The target is calcineurin subunit B from Tubulinosematidae, the regulatory subunit of the calcium-dependent phosphatase calcineurin. The sequence used may represent a single domain.

Target sequence: MGNTTSDLTNDEIEDLTTWTTFTPKEIEVIFDRFNELDIRNNGYLSFTELMRLPEFHSNPLAPLFIREIERIVDYNNISFPHFLEILEIFSVRKDAKHRILFLFKVFDLNNENRLCKHVLRKIAFMIGSTDFYSVLKDYDLENKGYLNYKDFTKFYYNENVDEVLAFDYSKHIPKRKWLNFRELIRFLFGI

The site is mostly helical. It includes a stretch around target Trp19, another from Arg71 to Asp74, a lysine-rich surface around Leu101 and Phe104, the loop at Asn111 to Asn113, and Tyr149 and Lys150. The 65-residue minibinder meets it mainly with its first and third helices and adjoining loops.

Starting binder: DRERIRELFLEAAEAAVNGEPEERLEELRRLADEAVRRARAAGRRVRADGEQFDFAIRRYQPPSQ

Co-folded model of the target and the binder:
Amino acid sequence: MGNTTSDLTNDEIEDLTTWTTFTPKEIEVIFDRFNELDIRNNGYLSFTELMRLPEFHSNPLAPLFIREIERIVDYNNISFPHFLEILEIFSVRKDAKHRILFLFKVFDLNNENRLCKHVLRKIAFMIGSTDFYSVLKDYDLENKGYLNYKDFTKFYYNENVDEVLAFDYSKHIPKRKWLNFRELIRFLFGI
Amino acid sequence: DRERIRELFLEAAEAAVNGEPEERLEELRRLADEAVRRARAAGRRVRADGEQFDFAIRRYQPPSQ
């Protein structure tokens, strides 16, 4: 009766290392965190349990981040492989384009692949800041009235957003810091 | 291999979000299907398949698809 369903076997860890860029040690640490969040001990996280991450507290855009995570997972519950997939997006080992796509769709409130003036003003209202709206003028070089994905990509690199959003899971992870969403909001909006 | 498949998924996501023609997305799908088949023939486990590719692409297409 050794290996119970509450523990990962060495075979399961090796399988997960073939599917992700995480090392076995990283997978073990992340699994411990997953189990701490899984207070019902059923092997899955609800999005309510995911919201327990400190990075969503005092984050005015938390509902938008959660909405995009829900779209990526496309299930009501988050398995451990799904949890790894979510965290991997923000890993320094993954191409920054994954994070750019994620953040672009977070802001794409109307699902049009266009960050128009109305969308940017709505985001600015949600956070209590007007500085983000002025960014549109600098990166809408064709004067379209919106940022498309290519414009947003230039913004992302020119403002060094990846230095804030990417996370190194190979280092010691403080109990209260598994994602950089709170730091991202401070960086982008000054709050 | 798995790296090639991941590159194709990323390329397809960018093509979709940029509104590139369906012919381009279909080409990327065929390349991804071929890469998956080659990896499986070599005995490698592959997470992505054709249905997962199509679902990922729809994530980045506007609703008027």

All structures and binding outcomes here are computational estimates, and none has been measured. Each design is made from, and compared with, the baseline, meaning the best design up to that point. Changed residues always belong to the binder.

## Design 1: positions 2 and 6

Arg2 changes to Met and Arg6 to Lys, both in the first helix. Arg2 touches target Thr18 and hydrogen-bonds to its backbone, while Arg6 bonds to the backbone of Trp19 and lies near the like-charged Lys94. Predicted binding increases, and both changes enter the baseline.

Met2 gives up the hydrogen bond but rests against Thr18 and Trp19. Lys6 keeps its backbone bond, lies along Trp19 and forms a salt bridge with target Glu88. Fuller cover of the tryptophan and better charge pairing may explain the gain, though neither change is tested alone.

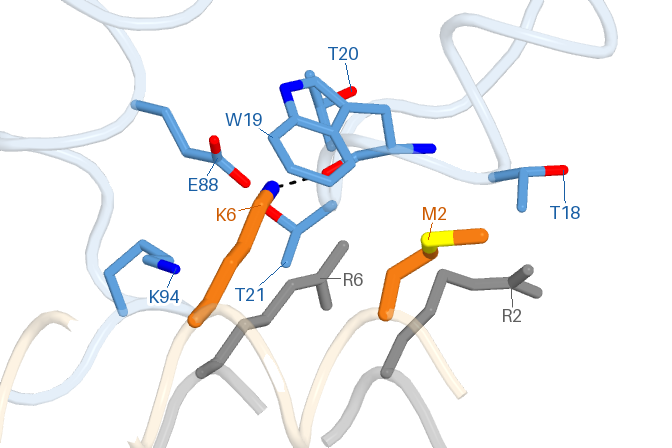
Arg2 to Met and Arg6 to Lys near target Thr18, Trp19, Glu88 and Lys94, with old side chains in gray, new ones in orange and target residues in blue. Dashes in these pictures mark polar contacts in a single prediction; the text follows the consensus of the predictions, so the two can differ.

## Design 2: positions 2 and 14

Met2, which contacts target Thr18 and Trp19, changes to Ile, and Glu14 to Arg. From the first helix, Glu14 forms a salt bridge with target Lys97 and a hydrogen bond with Tyr149. The variant's predicted affinity sinks far below the baseline, which is retained.

No reliable binding arrangement emerges, so new contacts cannot be read. Arginine would put a positive charge beside Lys97, a plausible cause, although the branched isoleucine may contribute.

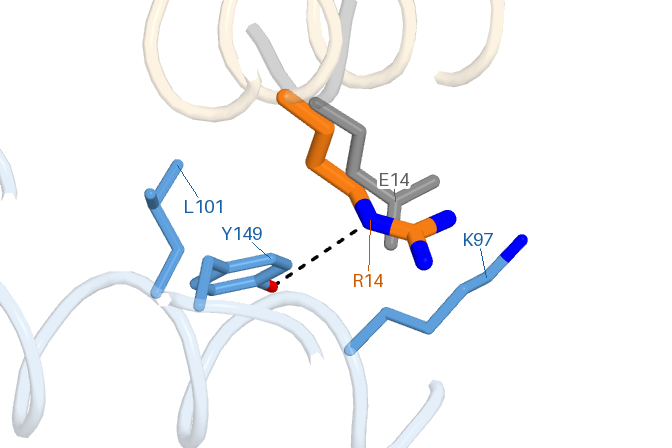
Glu14 to Arg, with target Lys97, Leu101 and Tyr149.

## Design 3: position 59

Arg59 changes to Gln in the third helix, where the arginine lies against target Arg71 and Ile72 and hydrogen-bonds to the Arg71 backbone. With this change, the binder is expected to grip the target far more loosely, and the baseline stands.

The binder shifts, Gln59 meets target Ile72 and Ile89, and binder Arg47 and Ala48 lose touch with Trp19. In this sequence context, the long arginine may help hold the binder in place.

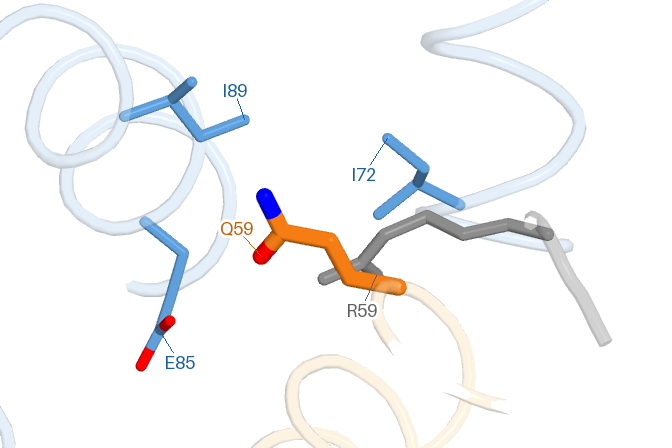
Arg59 to Gln with the two binders overlaid, showing target Ile72, Glu85 and Ile89.

## Design 4: positions 6, 14 and 17

Lys6 changes to Arg, Glu14 to Lys and Val17 to Glu. Lys6 engages target Trp19 and Glu88, Glu14 pairs with Lys97, and Val17 nestles among Leu101, Phe104, Asn113 and Tyr149. The combination is computed to be strongly destabilizing for binding and is set aside.

The complex is too uncertain to interpret. Lys14 would face another lysine, and Glu17 would bring charge into a largely hydrophobic patch; either could be costly.

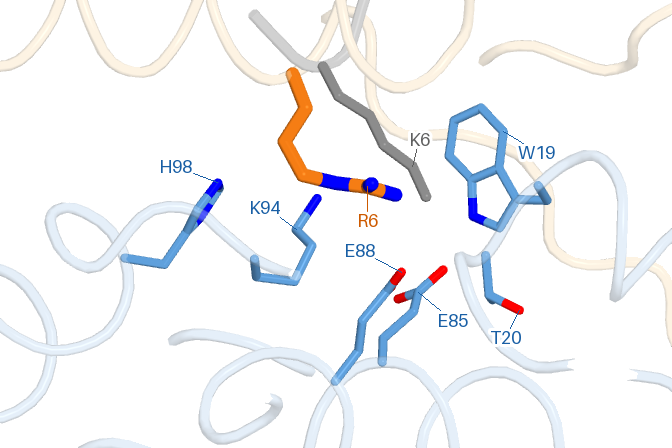
Lys6 to Arg overlaid on the baseline, with target Trp19, Glu88 and Lys94.

## Design 5: positions 14, 18 and 59

Glu14 changes to Lys, Asn18 to Asp and Arg59 to Trp. The original residues contact target Lys97 and Tyr149, Lys150, and Arg71 and Ile72, respectively. In modelled binding, the variant greatly underperforms the baseline and is dropped.

It has no dependable placement on the target. Charge reversal at position 14 is again a suspect, but cannot be separated from the new acid or the bulky tryptophan.

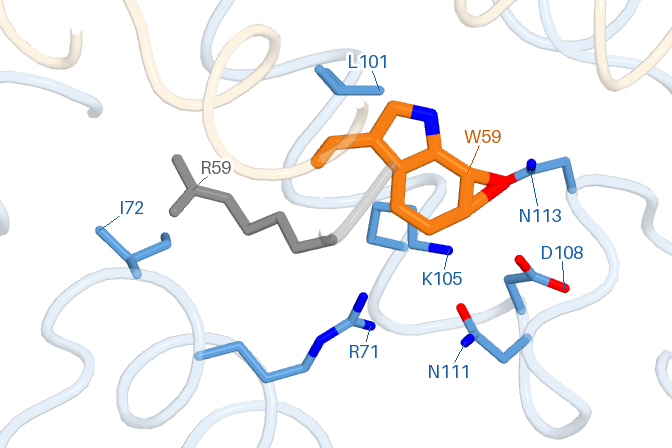
Arg59 to Trp, with target Arg71, Ile72, Leu101 and Lys105.

## Design 6: positions 14 and 63

Glu14, the partner of target Lys97 and Tyr149, changes to Asp. Pro63, a loop residue that grazes target Asn111, changes to Gly. These changes sharply reduce predicted binding, leaving the baseline in place.

The model cannot settle on a complex. Aspartate preserves the charge but is shorter and less suited to a helix, so reach may matter at position 14. Glycine could also loosen the binder's tail.

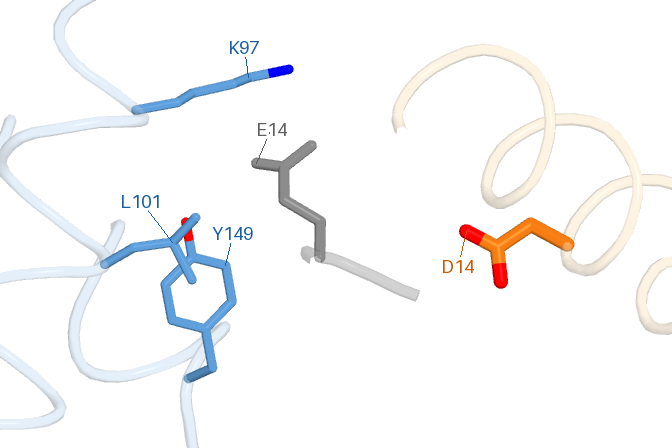
Glu14 to Asp overlaid on the baseline, with target Lys97, Leu101 and Tyr149.

## Design 7: positions 6, 59 and 63

Lys6 changes to Arg, Arg59 to Asn and Pro63 to Gln. Lys6 contacts target Trp19 and Glu88, Arg59 contacts Arg71 and Ile72, and Pro63 brushes Asn111. Computed binding decreases steeply, and the changes are not kept.

Arg6 still bonds to the Trp19 backbone, but loses the Glu88 salt bridge and sits near Lys94. Asn59 touches only Arg71, and binder Asn18 leaves Lys150. A new backbone hydrogen bond between Gln63 and Asn111 apparently cannot offset these losses.

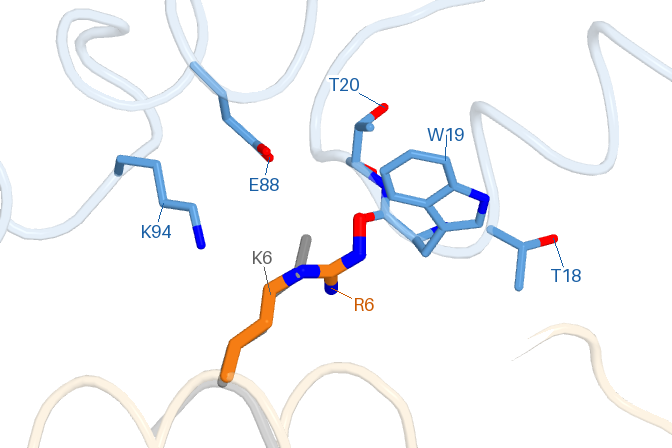
Lys6 to Arg, with target Trp19, Glu88 and Lys94.

## Design 8: position 41

Ala41 changes to Arg in the second helix, where the alanine has no consistent contact with the target. Predicted affinity stays about level with the baseline, which remains unchanged.

Arg41 finds no lasting partner either, probably because this position lies away from the interface.

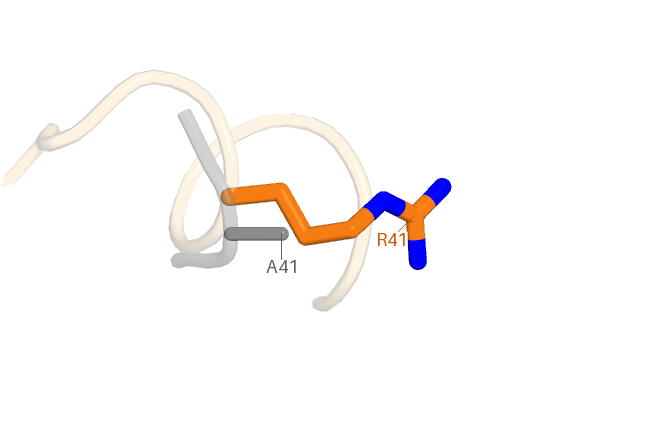
Ala41 to Arg, with no target residue near enough to be shown.

## Design 9: positions 48, 51 and 59

Ala48 changes to Gln, Glu51 to Asp and Arg59 to Gln. Ala48 touches target Trp19 from a loop, Glu51 in the third helix has no stable partner, and Arg59 lies against Arg71 and Ile72. The binder is expected to grip the target more tightly, and this design becomes the baseline.

Gln48 stays on Trp19, Asp51 remains unengaged, and the Gln59 backbone hydrogen-bonds to Arg71. Binder Phe55 gains contact with Val73, while Met2 slips off Thr18. Since Gln59 alone fared badly in design 3, one or both accompanying changes appear to compensate, but the contacts do not reveal how.

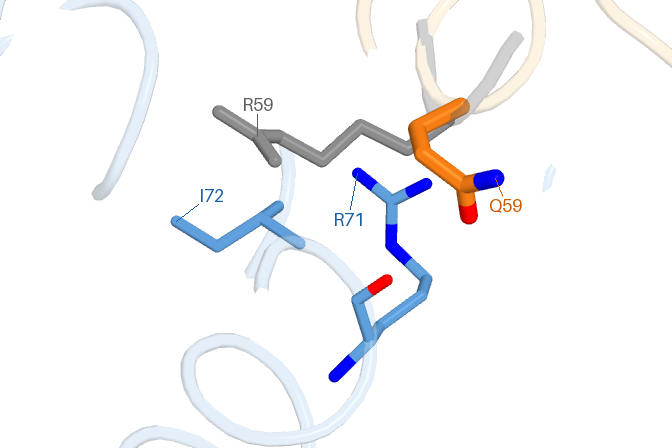
Arg59 to Gln, with target Arg71 and Ile72.

## Design 10: positions 10, 55 and 62

Leu10 changes to Gln, Phe55 to Leu and Pro62 to Arg. Leu10 lies against target Lys97 and His98, Phe55 against Val73 and Asp74, and Pro62 against Glu112. The set is predicted to be destabilizing for binding and is not carried forward.

Gln10 adds hydrogen bonds to His98 and the Lys97 backbone. However, Leu55 only skims Asp74, Arg62 only brushes Asn111 and Asn113, and binder Val17 loses Leu101. The lost nonpolar contact may outweigh the polar gains.

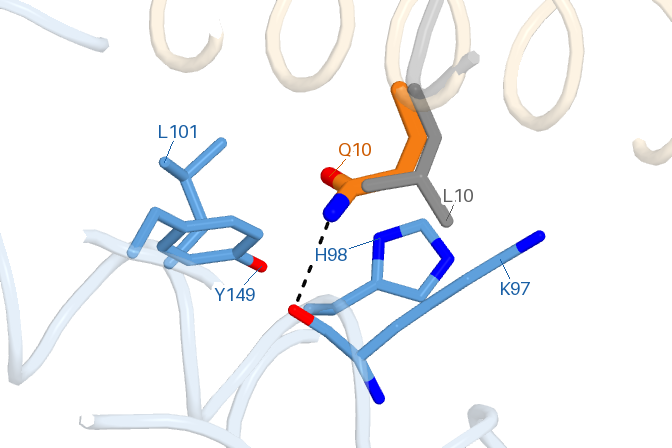
Leu10 to Gln, with target Lys97, His98 and Leu101.

## Design 11: positions 18, 55 and 60

Asn18, beside target Lys150, changes to Asp, and Phe55, beside Val73 and Asp74, to Tyr. Tyr60 changes to Phe in the third helix, where it rests on target Leu101 and Lys105 and bonds through its backbone to Asn113. Modelled binding falls far short of the baseline, which is kept.

No trustworthy complex is obtained. The changes look conservative, and the earlier contacts do not identify which is responsible.

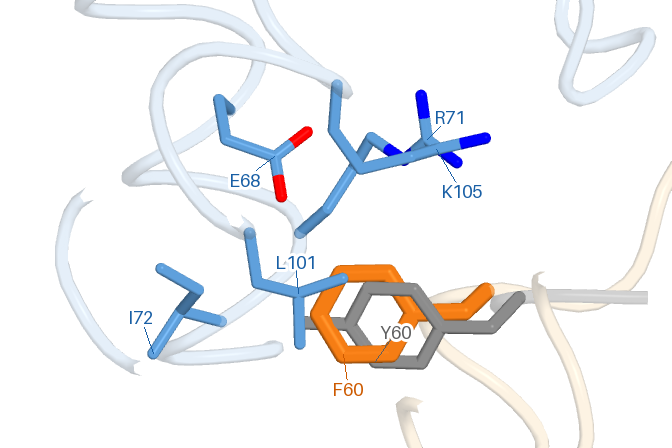
Tyr60 to Phe, with target Ile72, Leu101 and Lys105.

## Design 12: position 60

Tyr60, which engages target Leu101, Lys105 and Asn113, changes to Asn. This change greatly reduces predicted binding and is discarded.

Asn60 makes no sustained contact, the binder moves, and its Val46 leaves target Trp19. A small polar side chain probably cannot fill the space that tyrosine occupies. Whether the tyrosine hydroxyl also matters is unresolved, because Phe60 came with other changes.

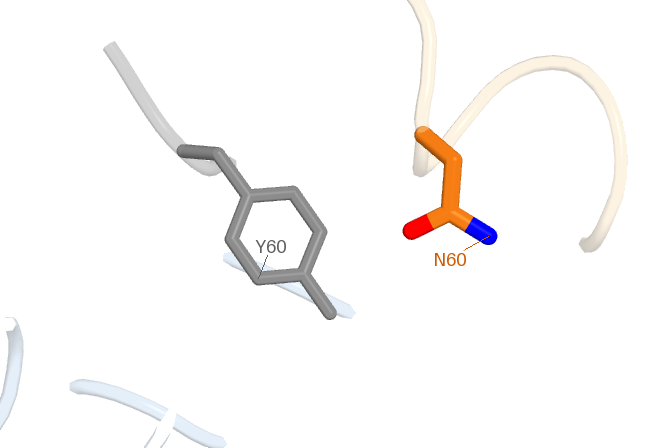
Tyr60 to Asn with the two binders overlaid and no target residue near enough to be shown.

## Design 13: position 56

Ala56 changes to Leu in the third helix, where the alanine has no regular contact with the target. Computed binding increases, and Leu56 joins the baseline.

The leucine makes only glancing contact with target Ile72, but binder Tyr60 now reaches Ile72 too. Met2 regains Thr18, while binder Arg45 loses its salt bridge with Asp15. The larger side chain may help by consolidating a hydrophobic cluster around Ile72.

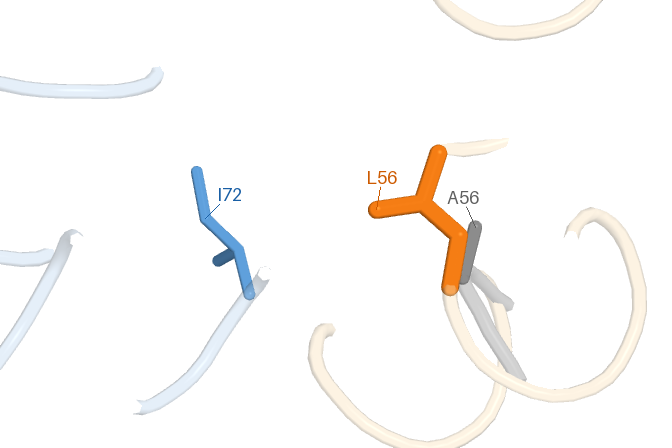
Ala56 to Leu, with target Ile72.

## Design 14: positions 14, 16 and 63

Glu14 changes to Asp, Ala16 to Val and Pro63 to Ala. Glu14 contacts target Lys97 and Tyr149, Ala16 grazes Asn113 from the first helix, and Pro63 meets Asn111. Predicted affinity drops far below the baseline, and none of the changes is adopted.

The binder's position cannot be assigned with confidence. As in design 6, Glu14 is shortened and Pro63 replaced, so either may be responsible, and valine could also strain the helix.

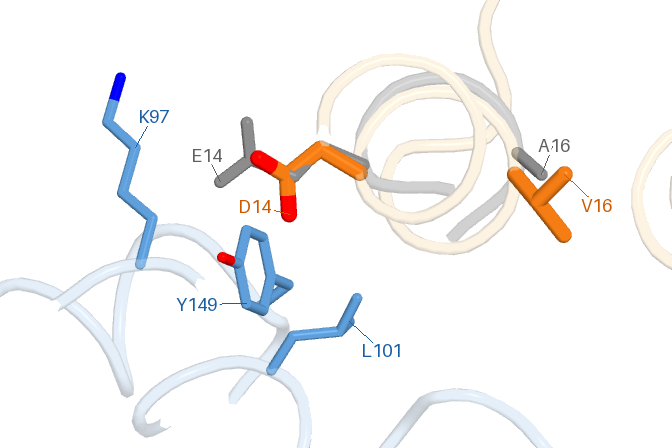
Glu14 to Asp and Ala16 to Val overlaid on the baseline, with target Lys97, Leu101 and Tyr149.

## Design 15: positions 18 and 59

Asn18, which touches target Lys150, changes to His, and Gln59, which contacts Arg71, to Glu. The binder is expected to hold the target far more loosely, so the baseline is retained.

No credible complex results. Histidine might fit poorly beside Lys150, and an acid near Arg71 brings no evident benefit, but the cause remains unclear.

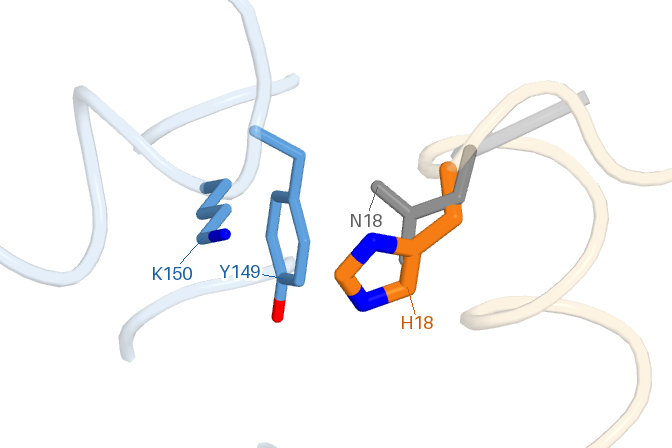
Asn18 to His, with target Tyr149 and Lys150.

## The resulting binder

Design 13 is the best overall, with a confidently modelled interface and predicted binding far better than at the start. It carries Met2, Lys6, Gln48, Asp51, Leu56 and Gln59.

Final binder: DMERIKELFLEAAEAAVNGEPEERLEELRRLADEAVRRARAAGRRVRQDGDQFDFLIRQYQPPSQ

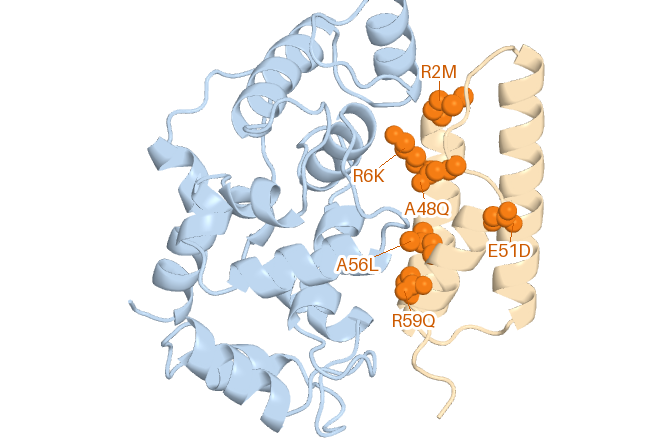
The whole final complex, with the target in pale blue, the binder in pale orange and side chains that differ from the start as orange spheres.

## What the predictions favor

On the binder's first helix, the predictions favor Met2 and Lys6 together against target Trp19, with the lysine reaching Glu88. Loop residues Val46, Arg47 and Gln48 also cover that tryptophan. Further along the helix, the favored designs keep nonpolar Leu10 against Lys97 and His98, a full-length Glu14 at Lys97 and Tyr149, a compact hydrophobic Val17 at Leu101 and Phe104, and a neutral Asn18 beside Lys150. On the third helix, they favor large hydrophobic or aromatic side chains, with Phe55, Leu56 and Tyr60 gathered around target Ile72.

The clearest change to avoid is a small polar residue at position 60. Position 59 depends on context, since glutamine is favored only in a design that also has Gln48 and Asp51. Every design that alters Glu14, Val17, Asn18, Phe55 or Pro63 has weaker predicted binding, though always alongside other changes, so these residues are worth preserving even if their individual importance is unproven.